The target is a peptidase from Micrococcaceae: MSPGAERRNQRVEQIMWEVVDRLFETWADELQGINFAVRTAPTSASLERATARGETVPLGVATVRQERRNPHRSTRHVVLFRRPIETSAVDEHHLAHIVADVVIELVSEFLNVPPEEIDPIYGTGPHR

The starting binder is an antibody Fv: VH: QVQLVQSGAEVKKPGASVKVSCKASGYTYTNYLINWMRQAPGQGLEWMGWIRRIGDKTTYADKFQGRVTFTLDTSISTAYMELSRLRSDDTAVYYCARVDVDGGIYALAYWGQGTLVTVSS VL: DVVMTQSPLSLPVTLGQPASISCRSSQSDVLSSGITRFHWYLQKPGQSPQLLIYLVSNRFSGVPDRFSGSGSGTDFTLKISRVEAEDVGVYYCMQKNANSRTFGQGTKLEIK

Binder residues carry VH or VL and are numbered sequentially along each chain; unprefixed residues are the target's. The site centers on a helical stretch where aromatic W17, F24 and W27 sit among acidic D21, E25, D29 and E30, with Q32 at its end and E117 nearby. All structures and binding effects here are computed predictions, not laboratory measurements.

Step 1 combines VH Y32Q, VL S33K and VL A98R. The tyrosine grazes Q32, the serine's backbone hydrogen-bonds to E117, and the alanine brushes E25 and T26. It would seem that these mutations leave predicted affinity higher, and they are kept. VL R98 forms a salt bridge with E25, a plausible contributor, while VL K33 bonds to N112 instead of E117. VH Q32 stays marginal, but nearby VH Y29 gains contact with T75.

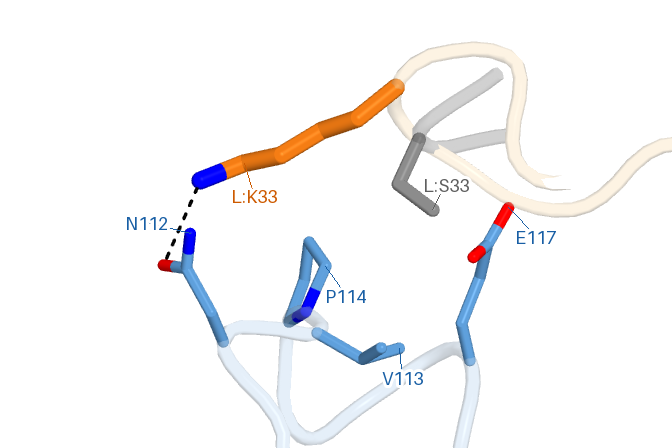
VL S33K beside N112, V113, P114 and E117, with the old side chain gray, the new one orange and target residues blue. Throughout, dashed lines are the polar contacts of just the one model drawn; the text goes by what most predictions agree on, which may be fewer bonds.

Step 2 tries VH N31D, VH R52L and VL R37Q. The asparagine bonds to I34's backbone, while the arginines pair with D21 and E30 respectively. Against the running best, the set likely loses heavily on predicted binding. No reliable placement emerges. Removing positive charges while adding a negative one probably suits this acidic helix poorly.

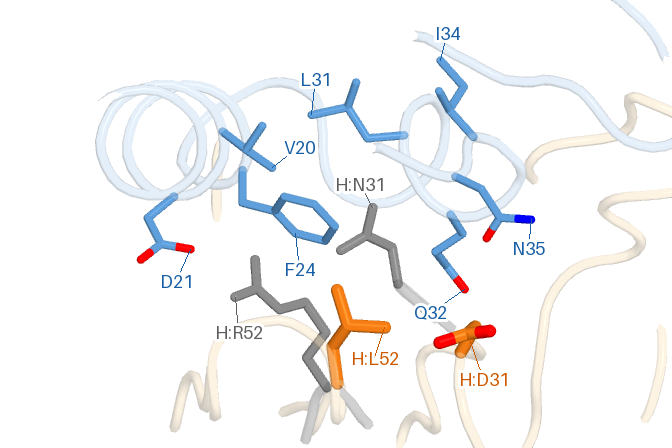
VH N31D and VH R52L overlaid on the earlier pose, near D21, F24, Q32 and I34.

Step 3 makes VH I54F, VH D100R and VL R98P. The isoleucine rests against W17, the aspartate has no lasting contact, and the arginine pairs with E25. The modelled effect on binding: probable severe impairment. The binder's position is uncertain. Proline cannot keep the salt bridge and may distort CDR-L3, though its share is unknown.

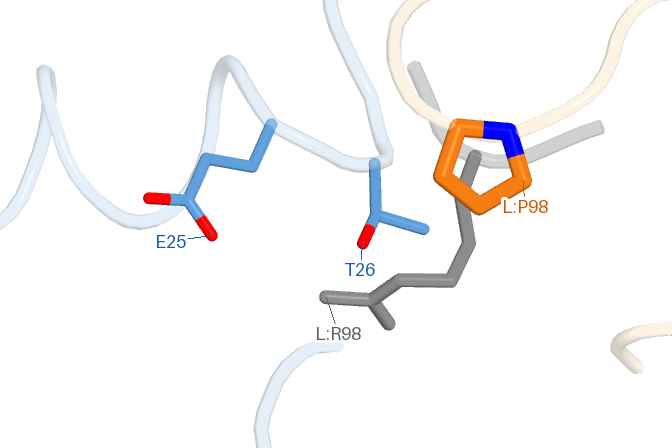
VL R98P beside E25 and T26.

Step 4 brings VH I54L, VH D100R, VH D102S and VL R101K. The originals respectively touch W17, make no steady contact, graze R73 and pair with D29. The modelled interface is plausibly less stable. Leucine still meets W17 and lysine still bridges to D29, but VH V99 and VH V101 lose contacts, so replacing the neighboring aspartates may unsettle CDR-H3.

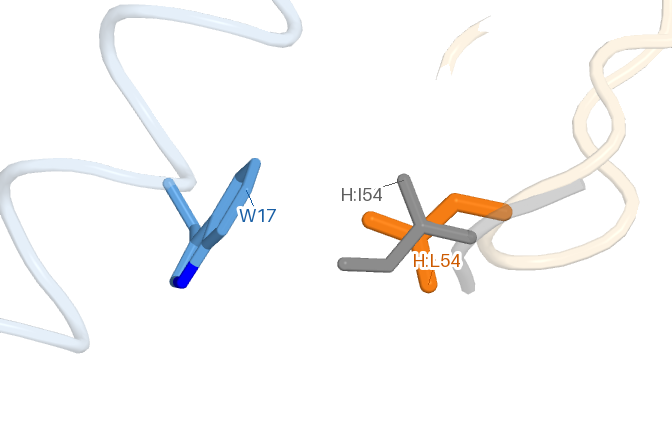
VH I54L beside W17.

Step 5 tries VH Y29S, VH Y106Q and VL R98S. VH Y29 lies against G33, I34 and T75; VH Y106 covers D29 and E30 and bonds to R76; VL R98 pairs with E25. Note that this set is predicted to weaken affinity sharply. No dependable pose results, but the smaller side chains presumably sacrifice both aromatic packing and charge pairing.

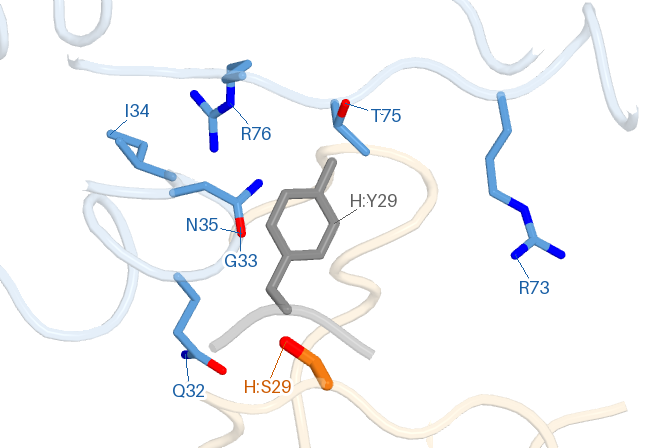
VH Y29S near G33, I34 and T75.

Step 6 makes VH L33Q, VL S32N and VL R98K. The leucine nestles against F24, A28 and Q32, the serine meets P114 and E117, and the arginine bridges to E25. Predicted affinity would seem to end up far lower. The new contacts cannot be trusted. Since lysine preserves the charge, I suspect the polar glutamine facing F24 and A28, though nothing isolates it.

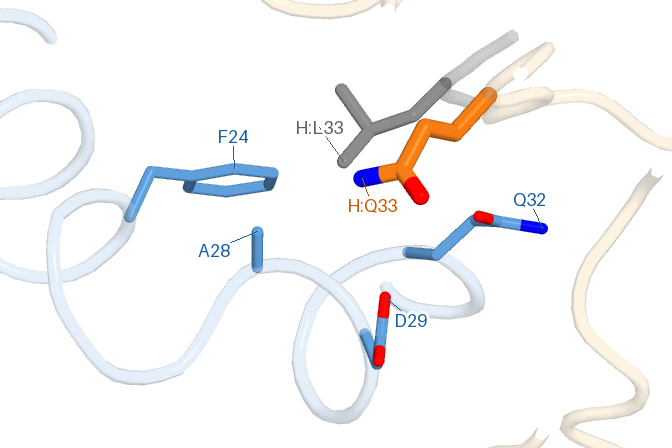
VH L33Q among F24, A28, D29 and Q32.

Step 7 combines VH R53L, VH D100E, VL L31A and VL K96R. Neither VH residue holds a contact; the leucine touches W27, and the lysine pairs with D29 and E30. This set likely beats the running best on predicted binding and is carried forward. VL R96 keeps those salt bridges, bonds to T26's backbone and also lies along W27 and A28, while VL A31 only skims the target. Arginine's broad guanidinium group may suit this stretch, although the other mutations could contribute.

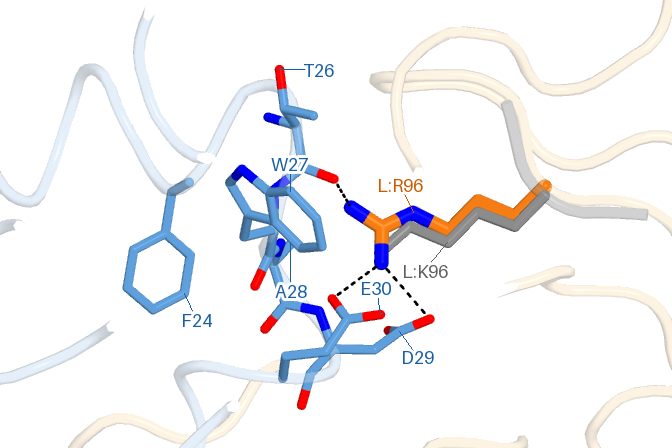
VL K96R beside F24 and T26 through E30.

Step 8 tries VH Q32Y, VH I54L and VH G55D. The glutamine grazes the target's Q32, the isoleucine contacts W17, and the glycine has no steady partner. The prediction for binding: probable major impairment. The binder docks differently, with VH L54 on W27 and VH D55 near E30. Charge repulsion or lost glycine flexibility in CDR-H2 could be responsible.

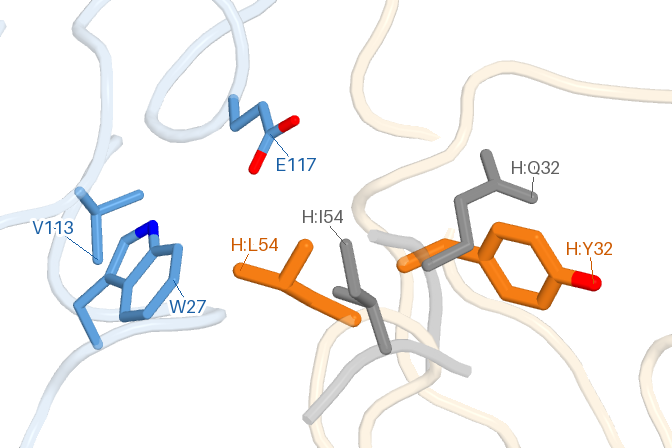
VH I54L and VH Q32Y, with the earlier binder overlaid on the variant's pose, near W27, V113 and E117.

Step 9 makes VH V101I, VH Y106K, VL R96W and VL R98Y. The valine touches Q32 and G33, VH Y106 and VL R96 both engage D29 and E30, and VL R98 now bonds to T26. Afterward, the computed interface is plausibly less stable. Isoleucine preserves the valine's contacts, but the new lysine and tyrosine hardly reach the target. Tryptophan leans on D29 without salt bridges, a likely cost.

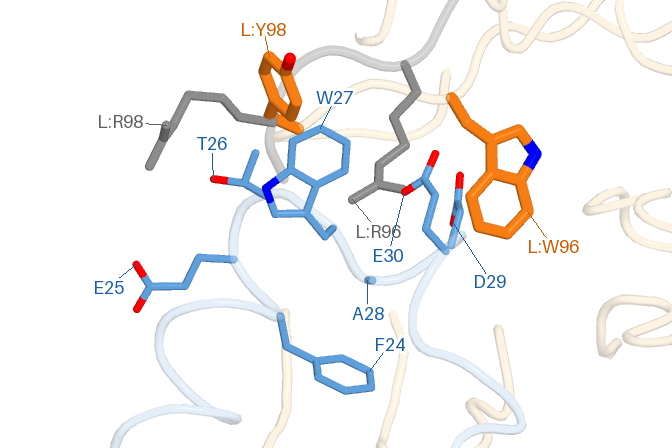
VL R96W and VL R98Y along F24 through E30.

Step 10 brings VH N31T, VH R52L, VL R96F and VL R98H. The asparagine bonds to the backbone of L31 and I34, VH R52 pairs with D21, VL R96 pairs with D29 and E30, and VL R98 bonds to T26. The thing to note is that predicted affinity weakens greatly. No convincing pose appears. As in step 2, stripping arginines from opposite the acidic helix is a reasonable explanation.

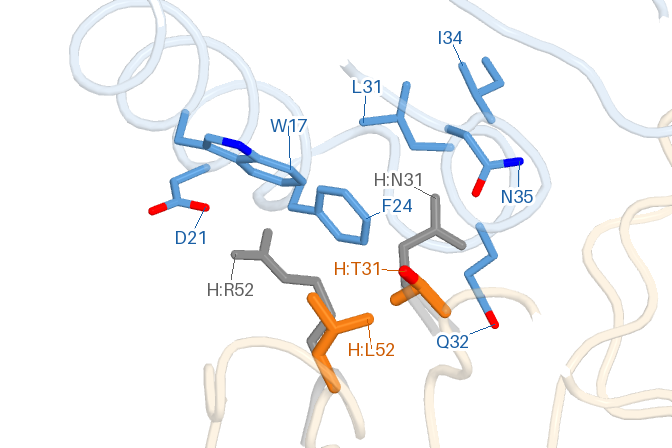
VH N31T and VH R52L overlaid on the earlier pose, near W17, D21, F24 and I34.

Step 11 changes CDR-H1 with VH T30L, VH N31Q and VH L33S. The threonine brushes N35, the asparagine bonds to target backbone, and the leucine covers F24, A28 and Q32. It would seem that this leaves expected affinity much lower. VH L30 and VH Q31 find no steady partners, and VH S33 bonds to Q32 but loses the packing. Apparently that hydrogen bond cannot offset what the loop gives up.

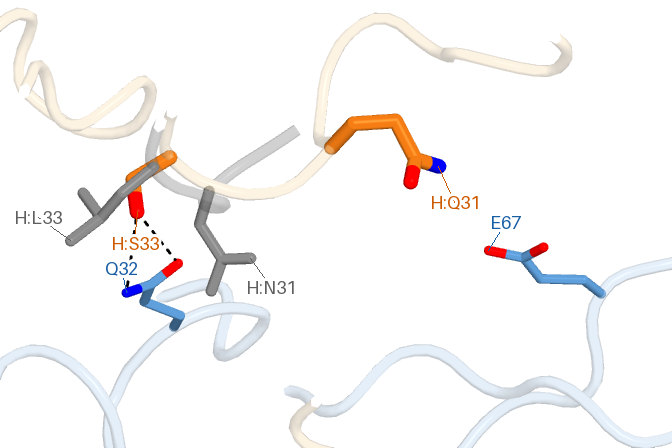
VH N31Q and VH L33S, with the earlier binder overlaid on the variant's pose, near Q32 and E67.

Step 12 tries VH D56S, VL F60L and VL S100R, all at positions without lasting target contact. Against the running best, the trio likely wins on modelled binding and is kept. The replacements make no steady contact either; elsewhere, VL R98 settles against E25 and VH Y29 leaves T75. The contacts do not really explain the gain, though a more positive net charge might.

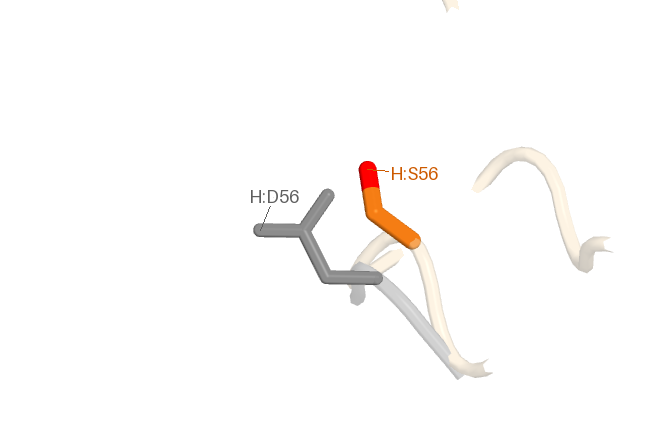
VH D56S, with no target residue close enough to draw.

Step 13 makes VH Y29E, VL R37S and VL R96Y. The tyrosine rests on Q32 and G33; both arginines bond to T26's backbone and pair with E30, and VL R96 also pairs with D29. Computed effect on binding: probable large impairment. VH E29 and VL S37 disengage, while VL Y96 touches D29 and bonds to A28's backbone. The lost salt bridges probably matter.

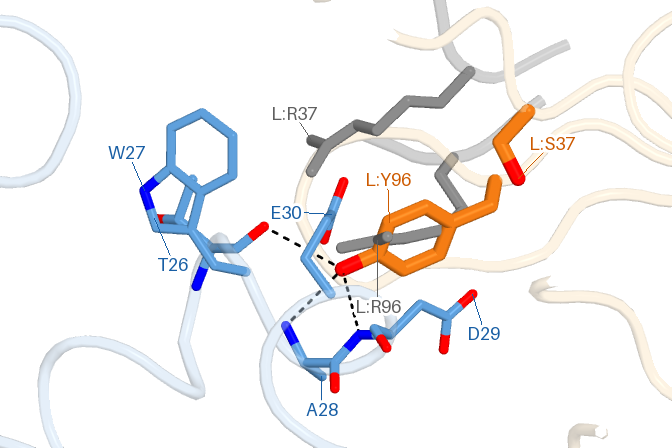
VL R96Y and VL R37S along T26 through E30.

Step 14 combines VH Q32Y, VH I54L and VL A31L, whose current residues respectively graze Q32, touch W17 and touch W27. The predicted interface is plausibly less stable. The leucines keep those tryptophan contacts, while VH Y32 takes up Q32 and G33 and VH Y29 loses them, suggesting that the tyrosines compete. The relocation in step 8 does not recur, which tentatively implicates VH G55D there.

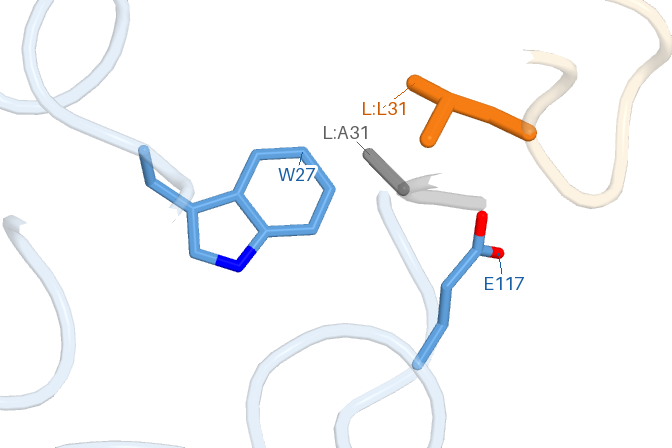
VL A31L, with the earlier binder overlaid on the variant's pose, near W27 and E117.

Step 15 tries VH Q32Y, VL A31L and VL R96K. The glutamine skims Q32, the alanine meets W27, and the arginine engages T26, D29 and E30. Note that these reversions weaken predicted affinity. Lysine keeps the salt bridges but misses T26's backbone, leucine stays on W27, and VH Y32 again takes over from VH Y29. Step 14 also suffers with the arginine intact, so the shared mutations may explain the loss.

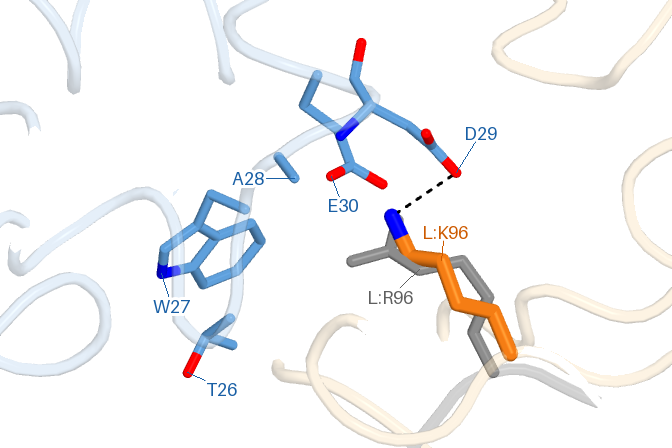
VL R96K along T26 through E30.

The best design overall comes from step 12 and is predicted to bind far better than the start: VH: QVQLVQSGAEVKKPGASVKVSCKASGYTYTNQLINWMRQAPGQGLEWMGWIRLIGSKTTYADKFQGRVTFTLDTSISTAYMELSRLRSDDTAVYYCARVEVDGGIYALAYWGQGTLVTVSS VL: DVVMTQSPLSLPVTLGQPASISCRSSQSDVASKGITRFHWYLQKPGQSPQLLIYLVSNRLSGVPDRFSGSGSGTDFTLKISRVEAEDVGVYYCMQRNRNRRTFGQGTKLEIK

It carries Y32Q, R53L, D56S and D100E in VH, and L31A, S33K, F60L, K96R, A98R and S100R in VL.

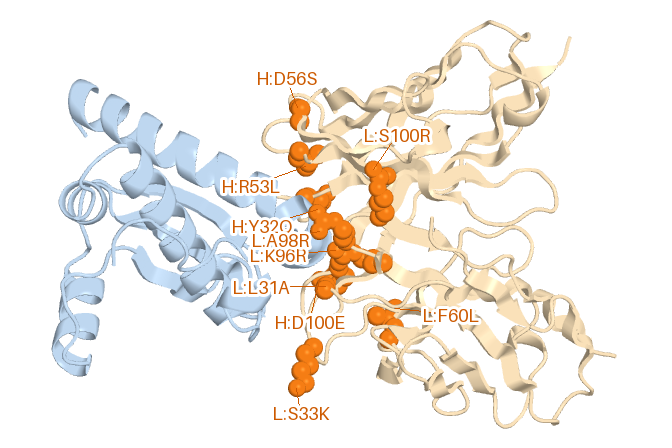
The final complex, target pale blue and binder pale orange, with side chains that differ from the start as orange spheres.

Because the mutations come in groups, preferences at single positions are inferences. The predictions favor positive side chains facing the acidic helix: VH R52 at D21, VL R37, VL R96 and VL R101 around D29 and E30, and VL R98 near E25. They also favor hydrophobic packing from VH L33 on F24 and A28 and from VH I54 on W17, aromatic rings at VH Y29 and VH Y106, and the short amide of VH N31 against I34's backbone. Glutamine at VH 32 together with alanine at VL 31 fares better than the bulkier original pair. They disfavor trading the salt-bridging arginines for neutral residues, putting polar side chains at VH 33, and adding acidic residues in CDR-H1 or CDR-H2.